Q: The target is a bacterial DUF86 domain-containing protein: MKEDLIFLQHITESINTIESHMLSVTKETFFESALIQDAVIRRIEIVGEATKNLSTELRGKYPYIPWRSMAGMRDVLIHEYFGVDLKLVWDTATKKIPKLKKQIEEIIKAEQ

The starting nanobody, numbered sequentially along its chain, is: EVQLVESGGGTVQPGGSLRLSCEVSGTDIIVFYAGWDRQAPGKQRELVATINIYGRTDYADSVKGRFAISRDKDKNTVYLEMNNLKPEDTAVYYCDVLFKVVSANDYYESWGQGTQVTVSS

The two are predicted to dock like this:
Amino acid sequence: MKEDLIFLQHITESINTIESHMLSVTKETFFESALIQDAVIRRIEIVGEATKNLSTELRGKYPYIPWRSMAGMRDVLIHEYFGVDLKLVWDTATKKIPKLKKQIEEIIKAEQ
Amino acid sequence: EVQLVESGGGTVQPGGSLRLSCEVSGTDIIVFYAGWDRQAPGKQRELVATINIYGRTDYADSVKGRFAISRDKDKNTVYLEMNNLKPEDTAVYYCDVLFKVVSANDYYESWGQGTQVTVSS
């Protein structure tokens, strides 16, 4: 429970950082900037790592959260051999992350 | 469209074994993470085991050494071999998968309707 809040806060911090990096960024700018790409990817990896450290009790309490997707996002986005799927990184950062943010913030509020 | 078909549940005595299967249908998909969760009546859902696309596994402490998760990459099928079953293993077991639809270039999570496992003395 105490450890869960720490990892949930790490998830929220990484999500907020992704949003900051994406502020006013067009799709064209994102595809041209390795710096922005790498920063977003690193934060997605931190989200996945933090999710894997959440207790089974917490994850079972909120079964509507896509915990497995959060833990596995990196593997979908980054192929070990062929590199990064930048379109999917863009879609993750602009479409999926904002939804997760709202959901995780609600959980943190309920667990404090 | 992706469909998950769970099978292999049933009733066994304590100490018995069962093998659960989860077939993920579709010719246009790649399964990146898969796992089994369980939920006993009146209890919260519990993560049991996971396996990623590279074959790395993880288990809940309550099942380590008794359960083994595996996958057949060619068939997009995930297995859970459950040995030395105990009454506390009684639950509905859900297969849960993270997959990519290649043509859509997007990823989704889906889970099945569950299969009942009952361990009765």
């Amino acid at each position: 429970m105490k450890e869960d809040l720490i990892f949930l806060q790490h998830i929220t911090e990484s999500i907020n950082t992704i949003e900051s990096h994406m502020l006013s960024v067009t799709k064209e700018t994102f595809f041209e900037s390795a710096l922005i790409q790498d920063a977003v990817i690193r934060r997605i990896e931190i989200v996945g790592e933090a999710t894997k450290n959440l207790s089974t009790e917490l994850r079972g309490k909120y079964p509507y959260i896509p915990w497995r997707s959060m833990a596995g996002m990196r593997d979908v986005l980054i192929h070990e051999y062929f590199g990064v799927d930048l379109k999917l990184v863009w879609d993750t950062a602009t479409k999926k992350i904002p939804k997760l943010k709202k959901q995780i913030e609600e959980i943190i509020k309920a667990e404090q | 469209e992706v469909q998950l078909v769970e099978s292999g549940g049933g009733t066994v005595q304590p100490g018995g074994s069962l093998r659960l299967s989860c077939e993920v249908s579709g010719t246009d998909i790649i399964v990146f993470y898969a796992g089994w969760d369980r939920q006993a009546p009146g209890k919260q859902r519990e993560l049991v085991a996971t396996i990623n696309i590279y074959g790395r596994t993880d288990y809940a402490d309550s099942v380590k050494g008794r359960f083994a998760i595996s996958r057949d990459k060619d068939k997009n099928t995930v297995y859970l071999e459950m040995n030395n079953l105990k009454p506390e293993d009684t639950a509905v077991y859900y297969c849960d998968v993270l997959f990519k639809v290649v043509s859509a270039n997007d990823y989704y999570e889906s889970w099945g309707q569950g299969t009942q496992v009952t361990v009765s003395s």

A: Every structure and outcome here is a computed prediction, with nothing measured in the lab.

Q: The first candidate is N52S, at a CDR2 asparagine that only grazes target D75. Is it predicted to bind more strongly or more weakly?

A: Neither; it comes out about equal, so the parent sequence stays. Serine also just brushes D75, suggesting that this position contributes little with either side chain.

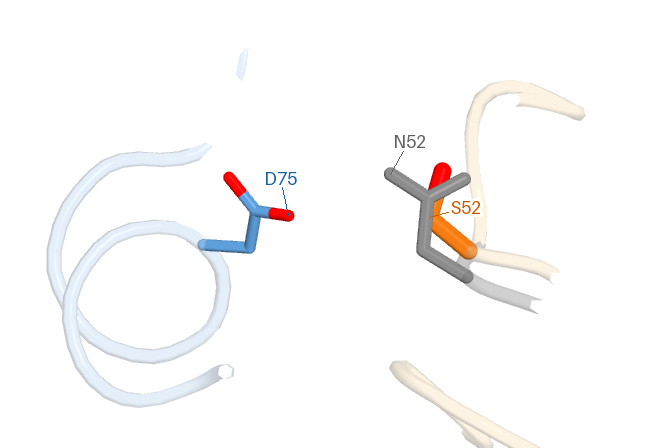
N52S is shown with the old side chain in gray, the new one in orange and target D75 in blue. Here and below, any dashes link polar atoms that lie close in one sampled model; some don't hold up in repeat predictions, and the text doesn't count them.

Q: In CDR3, N105 lightly touches target D85, K87 and L88, while D106 forms a salt bridge with target K96. What do N105R and D106Y together do to predicted affinity?

A: They lower it sharply, leaving no reliable bound pose. Adding a positive charge and removing a negative one near target lysines may be unfavorable, as may the extra bulk.

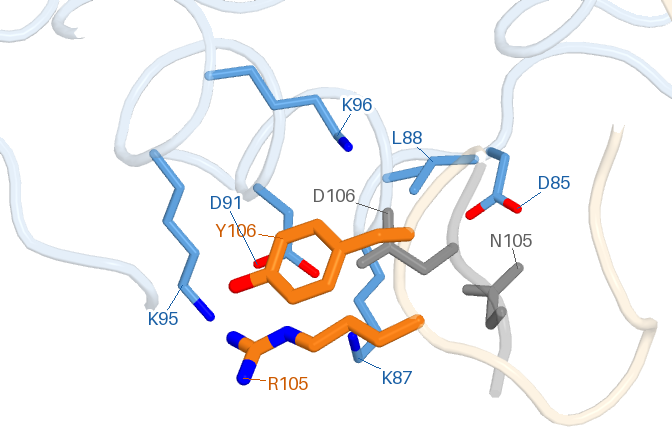
N105R and D106Y are overlaid on the parent's pose near target D85, K87, L88 and K96.

Q: Binder Y33 rests against target R68, G72 and D75. Binder Y107 contacts target M73, V76, L88 and K96, with hydrogen bonds to T92 and, through the backbone, K96. Are Y33D and Y107I tolerated together?

A: No, predicted affinity falls, and the binder's placement becomes uncertain. Both replacements remove an aromatic ring from the interface, so the blame cannot be assigned to just one.

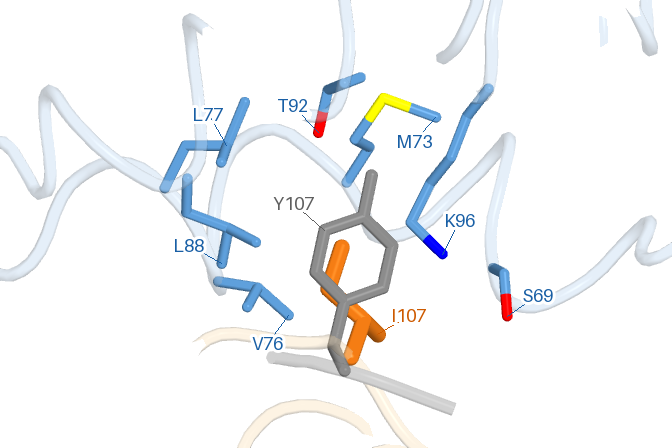
Y107I is shown among target M73, V76, L88, T92 and K96.

Q: G35I changes a CDR1 glycine that skims target R68, and Y107Q replaces that same CDR3 tyrosine. Does this pair undermine the parent sequence?

A: Yes, severely in the prediction, with no dependable complex. Glutamine probably cannot cover the tyrosine's hydrophobic patch, and isoleucine may not fit where glycine sits.

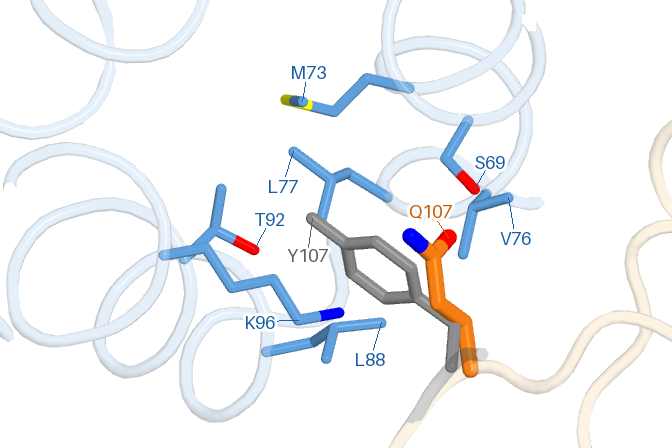
Y107Q appears with target M73, V76, L88, T92 and K96.

Q: Binder F32 lies against target D75 and V76, and binder L98 against target S69, G72 and V76. Do F32Y and L98F make a better or a worse binder?

A: A far worse one is predicted, without a settled pose. Both side chains grow, so crowding against the target helix is plausible, though this candidate cannot separate their effects.

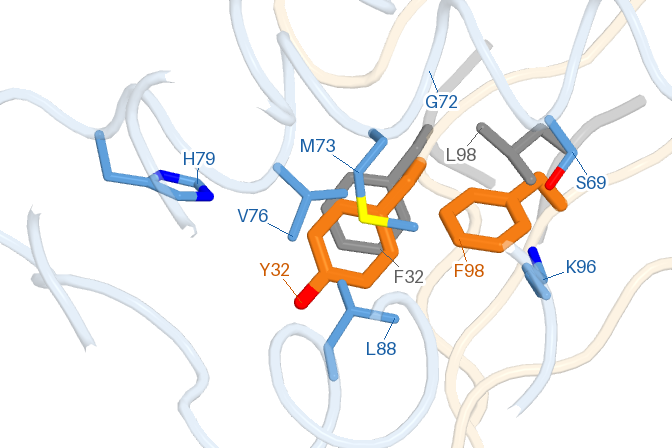
F32Y and L98F are shown near target S69, G72, M73 and V76.

Q: Does D106W alone, replacing the aspartate paired with target K96, improve binding?

A: No, modelled binding is much worse, and no trustworthy pose emerges. A large, neutral ring seems to suit this lysine-rich edge poorly, which also fits the candidate containing D106Y.

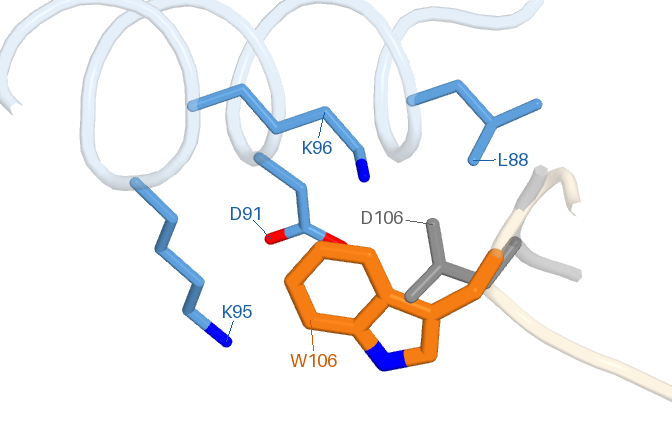
D106W is shown beside target L88, D91, K95 and K96.

Q: G35E puts an acid in place of the glycine that skims target R68. Is that a stronger binder or a weaker one?

A: A weaker one by prediction, with no clear placement. Glutamate could in principle pair with arginine, but this position may lack room for a substantial side chain.

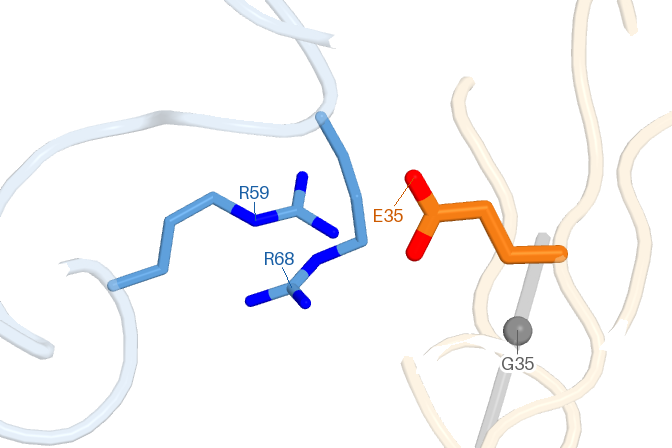
G35E is shown with target R59 and R68.

Q: The parent sequence is still the original. Tell me what Y33E does to affinity, given that this CDR1 tyrosine contacts target R68, G72 and D75.

A: It raises predicted affinity and joins the parent sequence. The contacts do not explain why: the ring's packing disappears, and glutamate sits near the like charge of target D75. Longer-range attraction to target R68 or K52 might compensate.

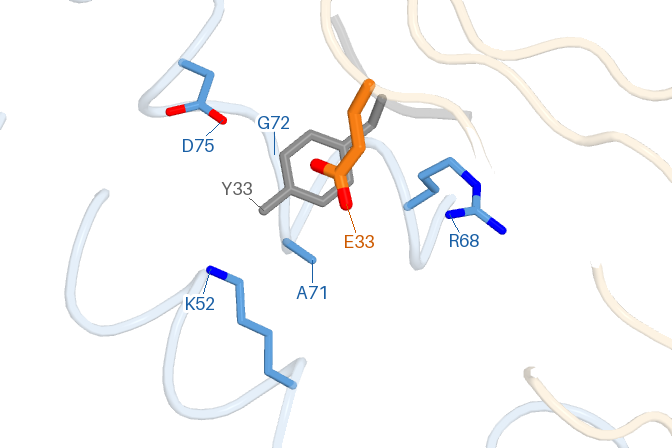
Y33E is shown among target K52, R68, G72 and D75.

Q: T50D changes a CDR2 threonine that hardly reaches target R68, and D106E lengthens the acid bridging to target K96. Are they tolerated without loss of affinity?

A: Yes, and predicted affinity improves greatly, so both carry forward. Binder D50 forms a salt bridge with R68, while E106 loses its bridge and only brushes target K87 and L88. Binder A49 gains a backbone hydrogen bond to R68, and binder K100 and N105 settle against L88. The added pairing with R68 is a likely contributor, although neither replacement is tested alone.

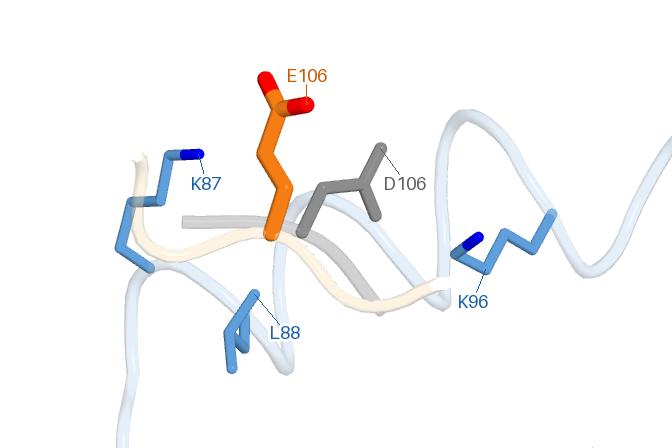
D106E is shown near target K87, L88 and K96.

Q: F32Y returns at the ring touching target D75 and V76, now with F99L, at a CDR3 residue lacking any consistent target contact. Do they undermine the parent sequence?

A: No, they are predicted to build on it, and both are kept. Y32 holds the same contacts, L99 still has no regular partner, and binder N105 loses a hydrogen bond to target D85, so the contacts leave the gain unexplained. Tyrosine at position 32 is at least acceptable in this background.

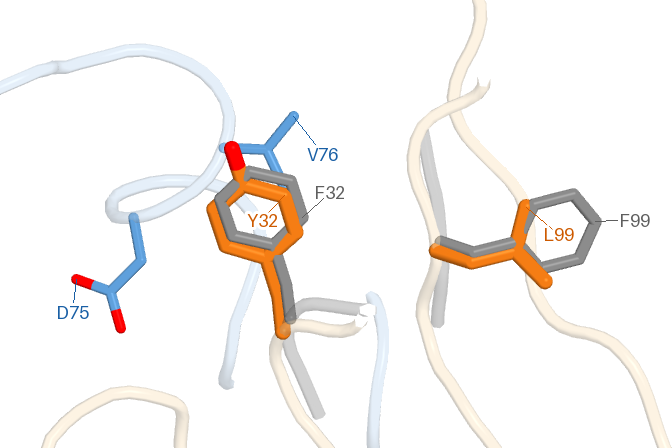
F32Y and F99L are shown with target D75 and V76.

Q: Binder D96 lies against target R68 and forms a salt bridge with it, while Y107 still covers its hydrophobic patch. Do D96Q and Y107I make the binder better or worse?

A: Much worse, as modelled. Q96 keeps contact with R68 but trades the salt bridge for a hydrogen bond, and binder E109 stops packing against that arginine. I107 reaches only target V76 and L88, losing both hydrogen bonds. The pair probably weakens two anchors at once.

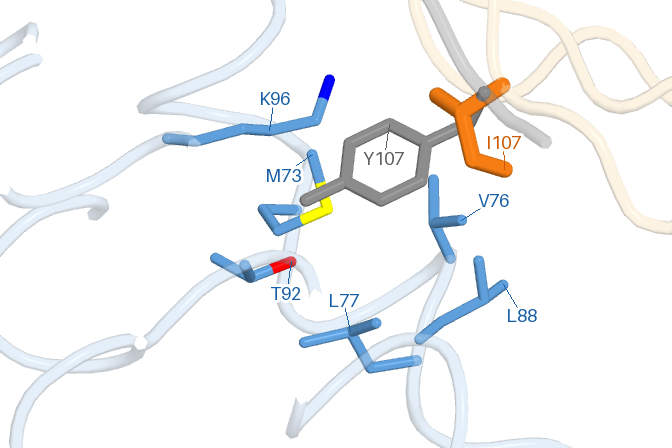
Y107I is shown against target M73, V76, L88, T92 and K96.

Q: Does Y107N alone improve binding, in place of the ring spanning target M73, V76, L88 and K96?

A: No, predicted binding is far worse, with no credible pose. This isolates the position: a short, polar amide apparently cannot substitute for the broad surface of tyrosine.

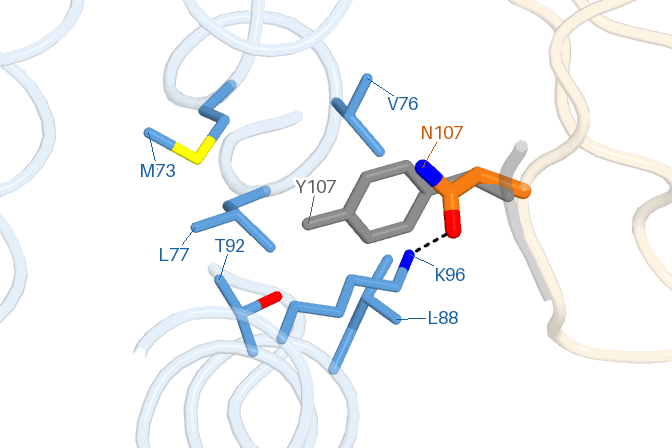
Y107N is shown among target M73, V76, L88, T92 and K96.

Q: D96I replaces an acid paired with target R68, and L98Y replaces the leucine on target S69, G72 and V76. Is this candidate stronger or weaker?

A: Far weaker in the prediction. I96 touches R68 without a salt bridge, Y98 misses V76, binder K100 loses target D85 and L88, and binder Q44 loses target K61. New polar links from binder Y32, E33 and D50 to target E80, K52 and R59, respectively, suggest a shifted fit that fails to repay those losses.

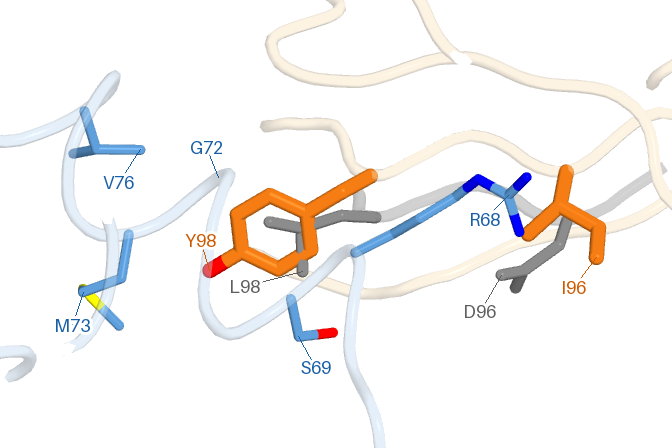
D96I and L98Y are shown beside target R68, S69, G72 and V76.

Q: Y54F and Y107F each remove a hydroxyl. Y54 in CDR2 now only grazes target R74 and D75, while Y107 hydrogen-bonds to target T92. What happens to affinity?

A: It is predicted to drop. F54 still brushes D75, and F107 keeps the packing and backbone bond but loses the link to T92. That missing bond is the likelier cause, though Y54F may contribute.

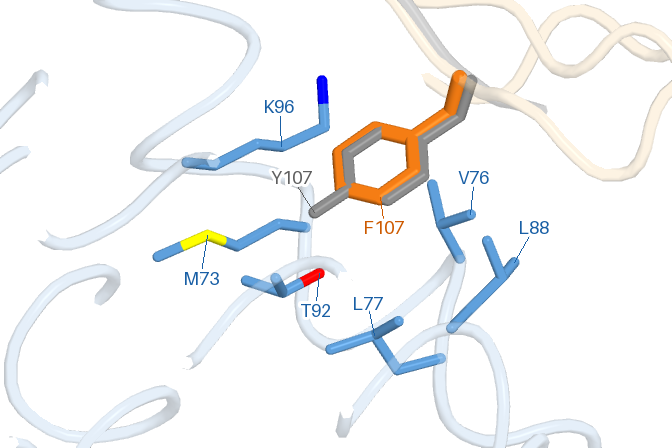
Y107F is shown with target M73, V76, L88, T92 and K96.

Q: Is L98F tolerated on its own, where leucine meets target S69, G72 and V76?

A: No, computed affinity declines. F98 loses V76, binder K100 loses target D85 and L88, and binder N105 also leaves L88. Binder Y32 gains target E80, and binder E33 gains target K52 and A71. The resemblance to the L98Y candidate suggests that a ring here is too bulky and displaces the binder.

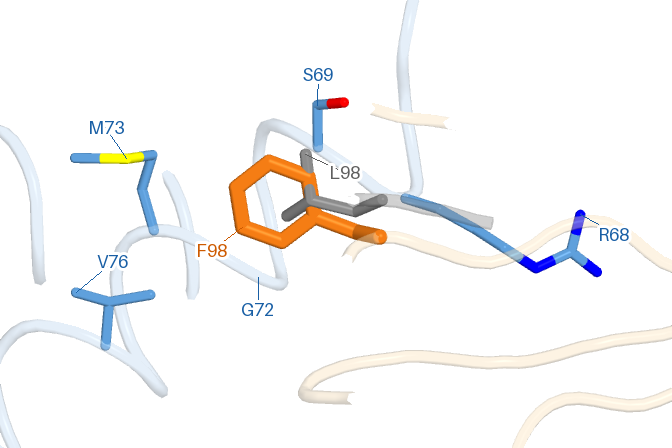
L98F is shown near target R68, S69, G72, M73 and V76.

Q: I53V trims a CDR2 isoleucine resting on target D75. Does that undermine the parent sequence?

A: No, predicted binding keeps pace, though the replacement is not adopted. Valine retains the D75 contact, so the extra carbon seems dispensable.

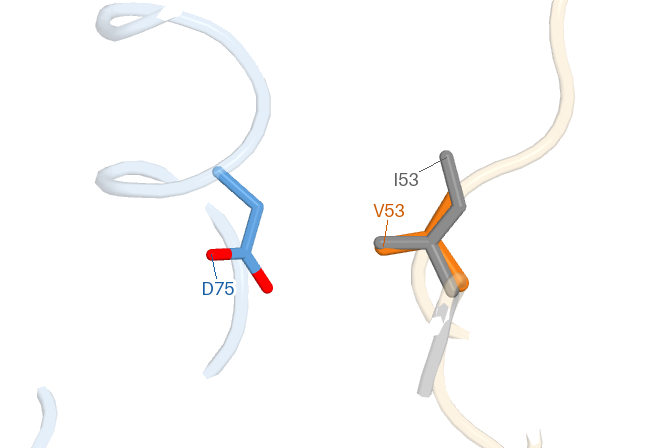
I53V is shown beside target D75.

Q: Which design comes out best overall?

A: The one carrying F32Y, Y33E, T50D, F99L and D106E, which has a confidently modelled interface and is predicted to bind far better than the start: EVQLVESGGGTVQPGGSLRLSCEVSGTDIIVYEAGWDRQAPGKQRELVADINIYGRTDYADSVKGRFAISRDKDKNTVYLEMNNLKPEDTAVYYCDVLLKVVSANEYYESWGQGTQVTVSS

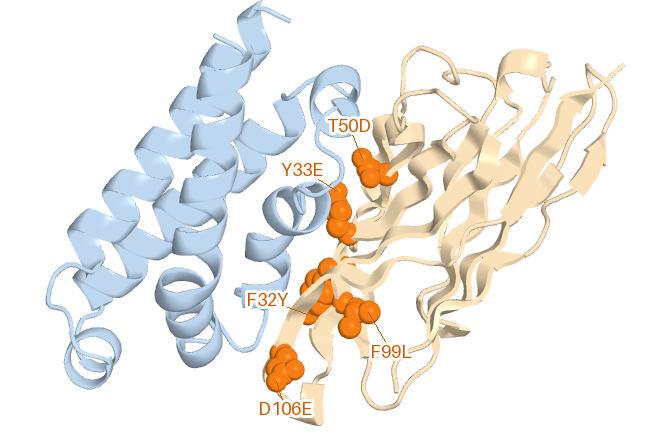
The whole final complex shows the target in pale blue and the binder in pale orange, with side chains that differ from the start as orange spheres.

Q: What does this target want from a binder?

A: The predictions favor acids around target R68, with salt bridges from binder D37, D50 and D96 and further contact from E33 and E109. They also favor tyrosine at binder position 107, whose ring covers target M73, V76 and L88 while its hydroxyl reaches T92. Leucine suits binder position 98, apparently letting K100 pair with target D85, and an aromatic ring at binder position 32 covers target D75 and V76. Binder positions 52 and 53 accept the small changes tried.

On the binder, the predictions argue against rings at 98 or 106, smaller side chains at 107, and probably any neutralizing of D96. Position 106 is acidic in every favored design, although its salt bridge is not required. Placement seems to matter as much as charge: even beside target R68, binder position 35 is predicted to do better as glycine than as glutamate.